Mutating a nanobody against a Bacteroidota acyl-CoA thioesterase

The starting design is a nanobody (VHH) that sits against several strands and an adjoining loop of its target, an acyl-CoA thioesterase from Bacteroidota. All structures and binding effects described here come from computation, and none has been measured.

Target sequence: MKSEVYEKTIQVKAEHLDALQHVNNVVFLQWVQDIAGEHWLSKSNDAFNQKFYWVVLDHHIEYKGQAFLSDSIIVKTYVERNEGVRSLRVVEFFNNDKCIVKAKTNWCLIDKARQRPTRVPKEVDDMFFTDL

Starting nanobody: QVQLQESGGGLVQPGGSLRLSCAASGLTTTAYWMSWYRQAPGKERELVATTYTGIAGPQYADSVKGRFTISRDNAKNTVSLQMNSLKPEDTAVYYCNLGLVVGSETEDYWGQGTQVTVSS

In silico complex, binder last:
Amino acid sequence: MKSEVYEKTIQVKAEHLDALQHVNNVVFLQWVQDIAGEHWLSKSNDAFNQKFYWVVLDHHIEYKGQAFLSDSIIVKTYVERNEGVRSLRVVEFFNNDKCIVKAKTNWCLIDKARQRPTRVPKEVDDMFFTDL
Amino acid sequence: QVQLQESGGGLVQPGGSLRLSCAASGLTTTAYWMSWYRQAPGKERELVATTYTGIAGPQYADSVKGRFTISRDNAKNTVSLQMNSLKPEDTAVYYCNLGLVVGSETEDYWGQGTQVTVSS
């Protein structure tokens, strides 16, 4: 199986910078959440979203480089695997073809009626993986 | 091992209030759900209120919205249920439940239950 990759480009603006004049580490986390939501909405449907929602269990973020005003950042995301109630998502940020931030996030699928974790159904695998 | 200790049940008149409390011990994670369920004689156990340690707000059964409030003290791993405007139909054994993710699956833990009786 091969993961579907979703990508977009972000232009660094003054509002993204900290006092050291590079992109604030909290802003990268906000972008991680934003692109995950965008990818999910691009693949999911209203019927599914009426029954389920996602919560974050944890993040692991590695800051390998920096981004500055007017940089063009390519952001790529994909689901690495689904296992039980978990969906492991990768988000990578590239500046000049160099990965400057890499994040892994464990998402957990919640059944709205029960308000409890539920196993990720095959329908979600079909959204994010291509069969060989 | 996770253990739950409930308190605060009792007898109260209609329109009265009670506050239930549940303390969890033995937790090794900060990502968990704490919930109150209730079971009246001859009925199935039903979810009353639940809260998650992350960002999502609390959820309530329709029958208790506006009257019950679940709150959490993360420093003490304690959840409370403030029950106001109590009615006879709220009479039940109330159970604390803790749910957490372990690996790729879930585990649930239950308290012993505490009796709430609403009667004049």
């Amino acid at each position: 199986m091969k993961s579907e990759v979703y990508e977009k480009t972000i232009q660094v603006k003054a509002e993204h910078l900290d006092a050291l004049q590079h992109v604030n580490n909290v802003v990268f986390l906000q972008w991680v959440q934003d692109i995950a939501g965008e990818h999910w909405l691009s693949k999911s449907n209203d019927a599914f979203n009426q029954k389920f929602y996602w919560v974050v269990l944890d993040h692991h973020i590695e800051y390998k480089g920096q981004a500055f005003l007017s940089d063009s950042i390519i952001v790529k995301t994909y689901v690495e695997r689904n296992e039980g109630v978990r969906s492991l998502r990768v988000v990578e940020f590239f500046n000049n073809d160099k990965c400057i931030v890499k994040a892994k996030t464990n998402w957990c699928l919640i059944d709205k009626a029960r308000q409890r974790p539920t196993r990720v159904p095959k329908e979600v695998d079909d959204m994010f993986f291509t069969d060989l | 091992q996770v253990q739950l200790q409930e308190s605060g049940g009792g007898l109260v008149q209609p329109g009265g209030s009670l506050r239930l409390s549940c303390a969890a011990s033995g937790l090794t994670t900060t990502a968990y759900w704490m919930s109150w369920y209730r079971q009246a004689p001859g009925k199935e156990r039903e979810l009353v209120a639940t809260t998650y340690t992350g960002i999502a707000g609390p959820q309530y059964a329709d029958s208790v919205k506006g009257r019950f409030t679940i709150s959490r003290d993360n420093a003490k791993n304690t959840v409370s249920l403030q029950m106001n405007s109590l009615k006879p139909e709220d009479t039940a054994v109330y159970y604390c439940n803790l749910g957490l993710v372990v690996g790729s699956e879930t585990e649930d833990y239950w308290g012993q239950g505490t009796q709430v009786t609403v009667s004049s």

Residues are numbered sequentially along each chain, not by an antibody scheme. In CDR1, Trp33 lies against target Val55, Ile110, Arg116 and Pro117. In CDR2, Tyr52 rests on target Val55 and hydrogen bonds to the backbone of target Val56, while binder Thr50 and Gln59 meet target Gln115. Target Arg116 forms hydrogen bonds with binder Ser35, Thr50 and Asn97, and a salt bridge with binder Asp108.

Along CDR3, Val101 contacts target Leu57, Val85 and Pro117, and the Gly103 backbone hydrogen bonds to target Arg86. Binder Ser104 leans on target Glu83 and pairs its backbone with that of target Val85. Next to it, Glu105 forms a salt bridge with target Arg119, and Thr106 touches target Pro117.

1. Trp33→Ser/Val101→Gln is computed to be strongly unfavorable against the starting design. The original side chains together cover a largely nonpolar stretch of the target, including Val55, Leu57, Val85, Ile110 and Pro117. The variant cannot be placed reliably, so its contacts are unknown. Trading a large ring for a small hydroxyl group and a valine for an amide probably sacrifices hydrophobic burial, though the trial cannot divide the blame. The start remains the working design.

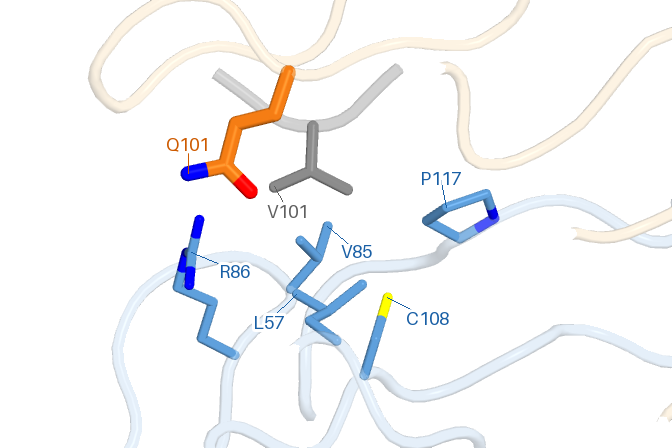
Val101→Gln, with the variant laid onto the earlier pose, showing the old side chain in gray, the new one in orange and target Leu57, Val85, Arg86, Cys108 and Pro117 in blue. Throughout, dashed lines are the polar contacts of just the one model drawn; the text follows the consensus of the predictions, so the two can differ.

2. Trp33→Tyr, made alone, is also computed to be strongly unfavorable. Tryptophan reaches from target Val55 and Ile110 to Arg116 and Pro117, whereas the tyrosine variant has no dependable binding mode. Aromatic character alone is apparently insufficient here. The likely requirement is the breadth and shape of the indole, which a smaller ring tipped with a hydroxyl does not reproduce.

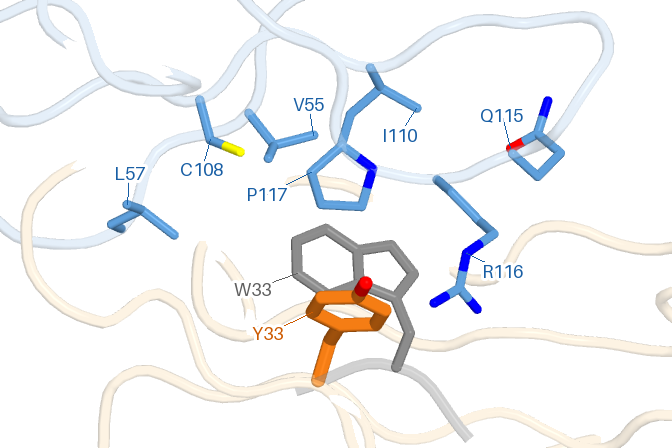
Trp33→Tyr among target residues including Val55, Ile110, Arg116 and Pro117.

3. For Tyr52→Leu/Ser104→Gly, the computed effect is unfavorable. Leucine has no group to replace the tyrosine's hydrogen bond to target Val56. Glycine could in principle keep the backbone bond to target Val85, but it removes the side chain beside target Glu83 and makes the loop more flexible. Either change might be responsible, and the variant's placement is too uncertain to say more.

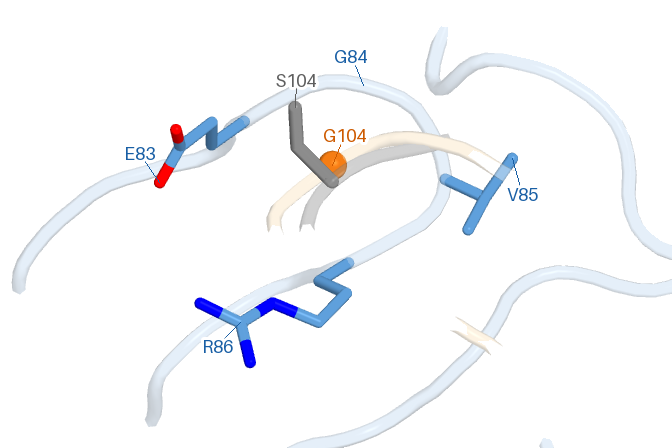
Ser104→Gly beside target Glu83, Gly84, Val85 and Arg86.

4. The pair Trp33→Asp/Asn97→Asp is computed to be highly unfavorable. Both original residues contact target Arg116, so acids might look like natural partners, yet no trustworthy complex emerges. As in the earlier trials at position 33, losing the indole is a plausible cause. Burying carboxylates also carries a desolvation cost, although the effect of Asp97 itself is not isolated.

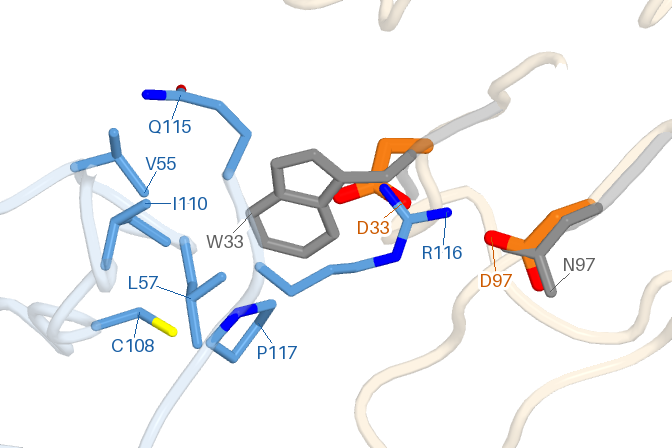
Trp33→Asp/Asn97→Asp laid onto the earlier pose, with target residues including Val55, Ile110, Arg116 and Pro117.

5. Ile55→Glu is computed to be favorable and enters the working design. This binder position lies in CDR2, and neither side chain makes a persistent contact with the target, so the contacts do not explain the gain. Glutamate generally suits a solvent-facing site better than isoleucine, but that is only a possibility here.

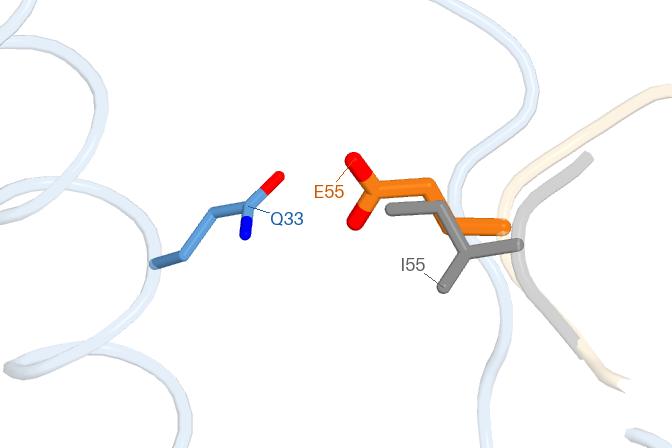
Binder Ile55→Glu, shown with target Gln33.

6. Against the new working design, Ser35→Leu/Tyr52→Asp is computed to be unfavorable. Binder Leu35 lies against target Arg116 where serine offered a hydrogen bond. Binder Asp52 keeps neither the tyrosine's packing against target Val55 nor its bond to target Val56. Elsewhere, binder Trp33 loses target Val55 and binder Gln59 loses target Gln115, which suggests that this whole side of the interface loosens. Neither mutation is kept.

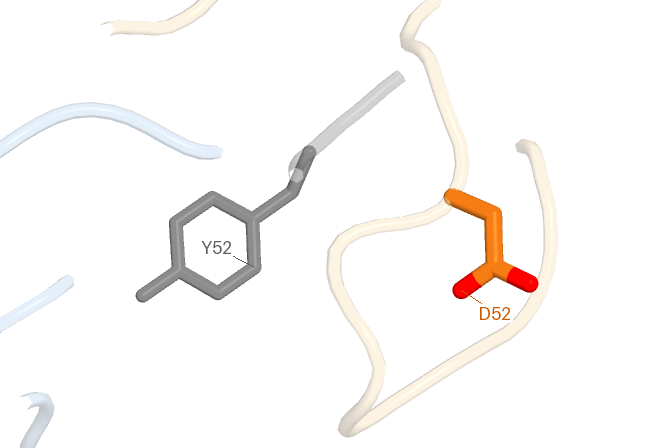
Tyr52→Asp, with the old binder laid onto the new pose and no target residue near enough to draw.

7. With Gly99→Asn the computed change is favorable, and it is carried forward alongside Glu55. In CDR3, the glycine only grazes target Arg116, and asparagine makes similarly faint contact with target Arg116 and Pro117. Binder Ser35 and Asn97 actually lose their hydrogen bonds to that arginine, so the contacts give no clear reason for the gain. A side chain here may fill some space or restrain the loop.

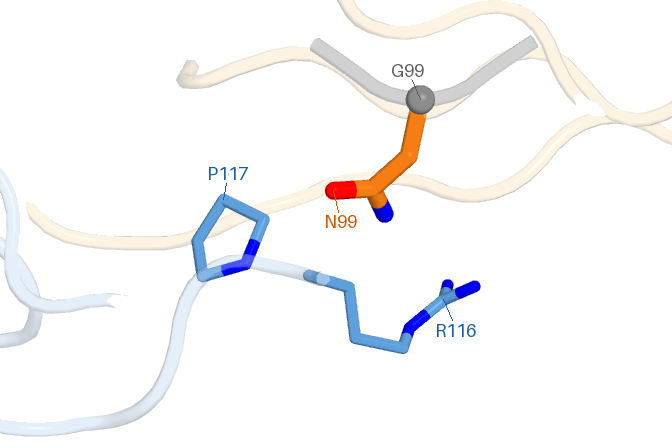
Gly99→Asn next to target Arg116 and Pro117.

8. Thr53→Ser is computed to be essentially neutral. Neither residue at this CDR2 position holds a contact with the target, and the mutation removes only a methyl group while retaining the hydroxyl. That methyl seems to matter little, and the working design keeps threonine.

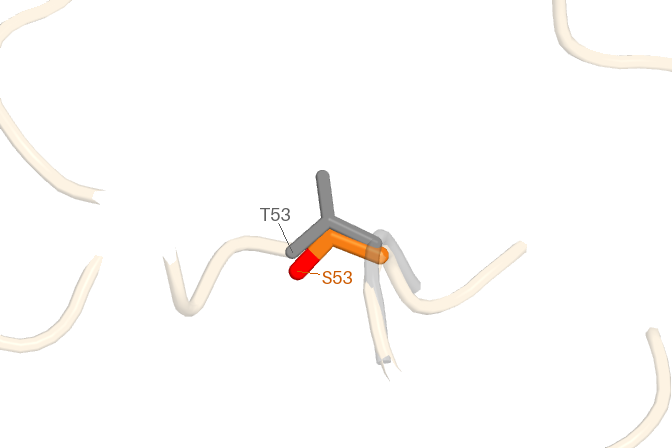
Thr53→Ser, with no target residue close enough to be shown.

9. Ser104→Thr likewise makes little computed difference and is not adopted. Threonine sits against target Glu83 and keeps the backbone hydrogen bond to target Val85, just as serine does. A bond between main chains needs no particular side chain provided the loop holds its shape, which may be why this close relative is tolerated.

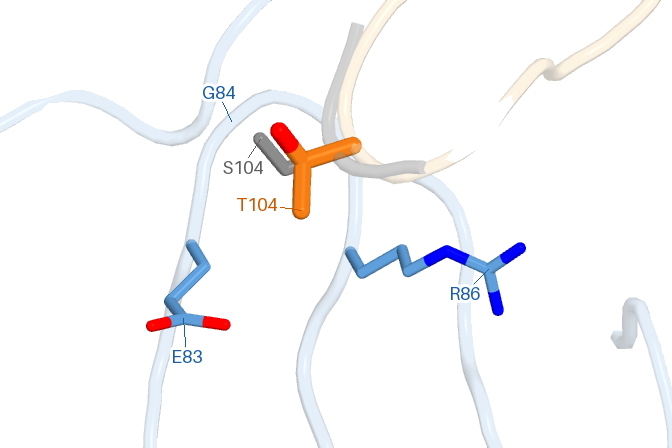
Ser104→Thr with target Glu83, Gly84 and Arg86.

10. Combining Val101→His/Ser104→Val is computed to be very unfavorable. In the working design, Val101 nestles against target Leu57 and Val85, while Ser104 engages target Glu83 and Val85. No reliable arrangement is found for the variant. A larger, more polar histidine may fit the nonpolar patch poorly, and valine at 104 lacks the hydroxyl shared by serine and threonine, but their effects cannot be separated.

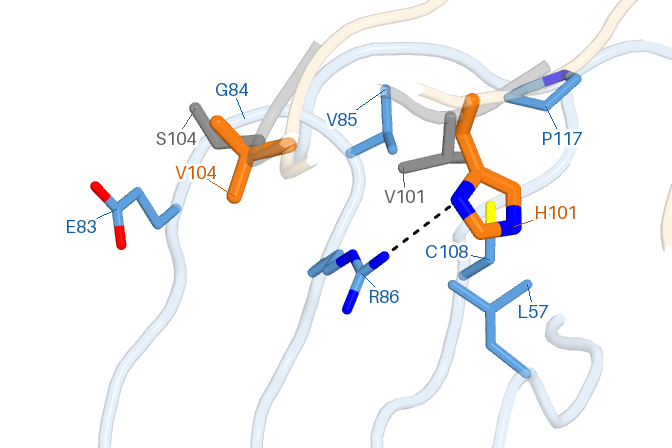
Val101→His/Ser104→Val with target residues including Leu57, Glu83, Val85 and Arg86.

11. For Asn97→Lys/Val101→Thr, the computed result is strongly unfavorable. Binder Asn97 only brushes target Arg116, whereas lysine brings a positive charge close to it. Binder Thr101 touches target Pro117 in place of Leu57 and Val85. Binder Asn99 gains contact with that proline, but binder Thr106 loses it, and a hydrogen bond that framework Tyr37 makes to target Arg116 in the working design disappears. Charge repulsion and poorer hydrophobic packing are both plausible contributors.

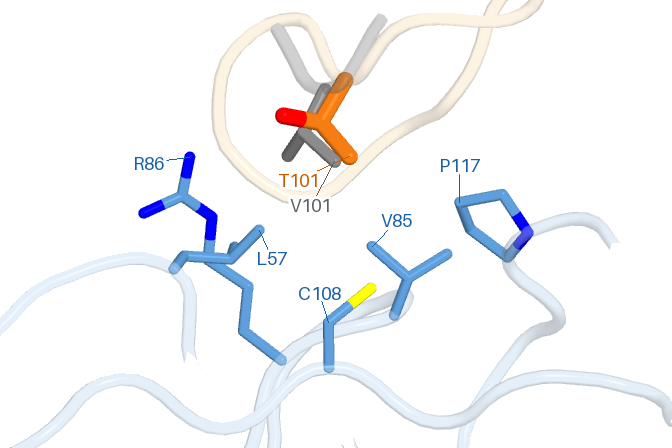
Val101→Thr with target Leu57, Val85, Arg86, Cys108 and Pro117.

12. On its own, Tyr52→Trp is computed to be unfavorable. The larger ring still lies on target Val55, but the hydrogen bond to the target Val56 backbone is gone. Binder Val101 also exchanges target Leu57 for Pro117. This suggests that tyrosine supplies both a suitably sized ring and a well-placed hydroxyl, and that extra aromatic surface does not compensate.

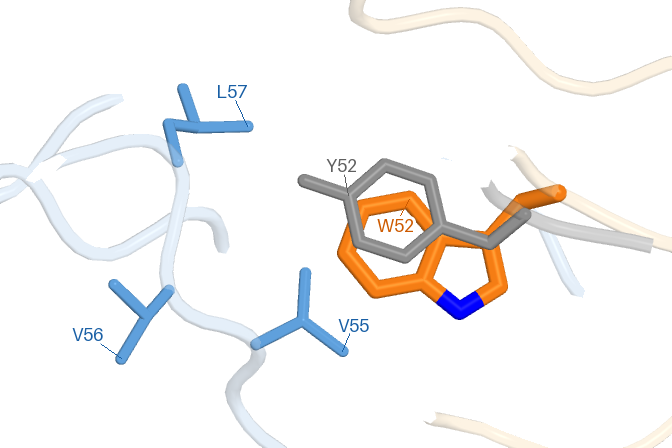
Tyr52→Trp against target Val55, Val56 and Leu57.

13. Val101→Leu/Thr106→Ser is computed to be unfavorable too. Leucine keeps target Leu57 and Val85 and adds Pro117, which looks promising locally. However, serine at binder position 106 retains only target Pro117, where threonine also reaches Val85, and binder Trp33 loses target Val55. The longer leucine may displace its neighbours, or the missing threonine methyl may leave a gap.

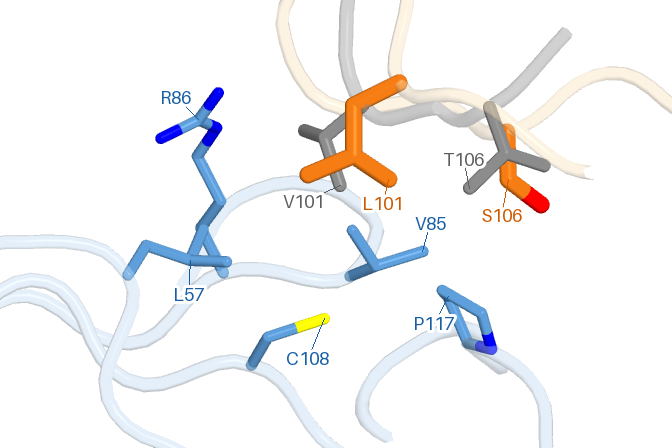
Val101→Leu/Thr106→Ser with target residues including Leu57, Val85 and Pro117.

14. The computed effect of Glu105→Gln is about neutral, so glutamate stays. The salt bridge to target Arg119 is lost, and glutamine makes only a glancing contact with target Val85. The ion pair therefore seems to contribute little, as often happens when water competes for both charges.

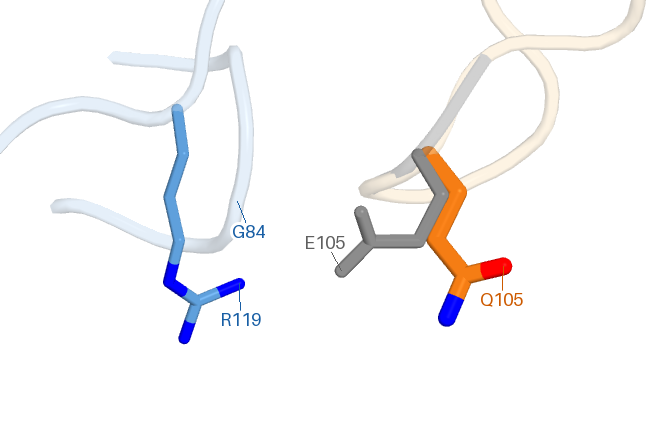
Glu105→Gln with target Gly84 and Arg119.

15. Asn99→Leu/Leu100→Ala is computed to be favorable, and both mutations join the working design. Where asparagine merely skims target Arg116 and Pro117, leucine settles against them, a good chemical match for the arginine's aliphatic stem and the proline ring. Binder position 100 has no lasting target contact before or after. The new packing is the more visible explanation, but an effect of alanine on the loop cannot be excluded.

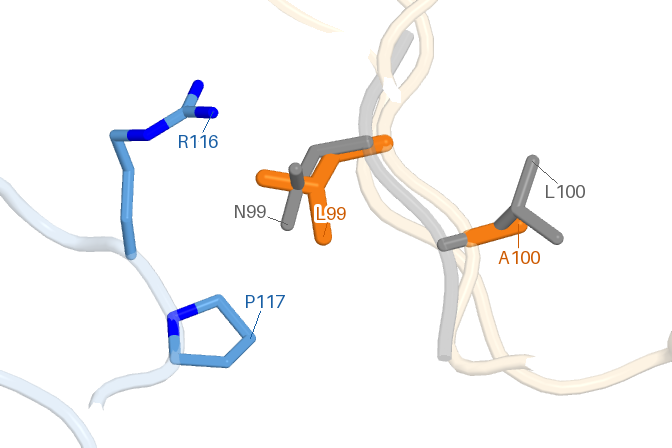
Asn99→Leu/Leu100→Ala beside target Arg116 and Pro117.

The best design overall carries Ile55→Glu/Gly99→Leu/Leu100→Ala. It is computed to be far more favorable than the start, and its interface is predicted with confidence.

Final nanobody: QVQLQESGGGLVQPGGSLRLSCAASGLTTTAYWMSWYRQAPGKERELVATTYTGEAGPQYADSVKGRFTISRDNAKNTVSLQMNSLKPEDTAVYYCNLLAVVGSETEDYWGQGTQVTVSS

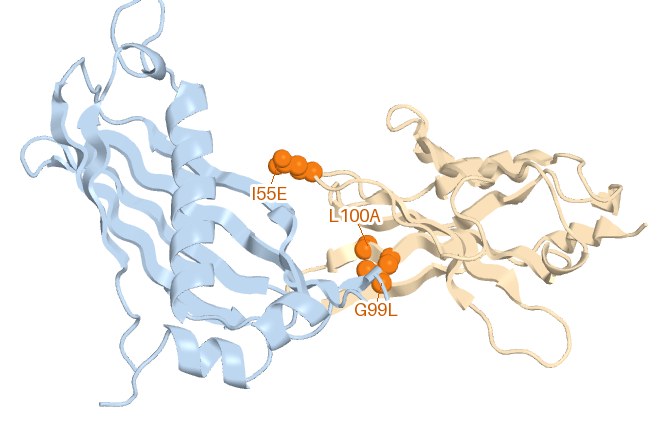
The whole final complex, with the target in pale blue, the binder in pale orange and the side chains that differ from the start as orange spheres.

For this target, the predictions favor a closely fitted nonpolar core. That means tryptophan at binder position 33 over target Val55, Ile110 and Pro117, and tyrosine at 52 to cover target Val55 and bond to the Val56 backbone. In CDR3, they favor a compact valine at 101 against target Leu57 and Val85, threonine at 106 against target Val85 and Pro117, and leucine at 99 against target Arg116 and Pro117, though all these CDR3 preferences rest on paired mutations. Binder Glu55 and Ala100 accompany this core without steady contacts of their own.

Around the core, the favored design gives target Arg116 an acid and a hydroxyl, from binder Asp108 and Tyr37, and surrounds target Gln115 with binder Leu47, Thr50 and Gln59. The backbone at binder positions 103 and 104 bonds to target Arg86 and Val85, with serine or threonine acceptable at 104. Conservative changes at binder positions 53 and 105 are tolerated. The predictions argue against replacing Trp33 or Tyr52, even with the other aromatics tried, and, less certainly, against polar residues at binder position 101 or a positive charge beside target Arg116.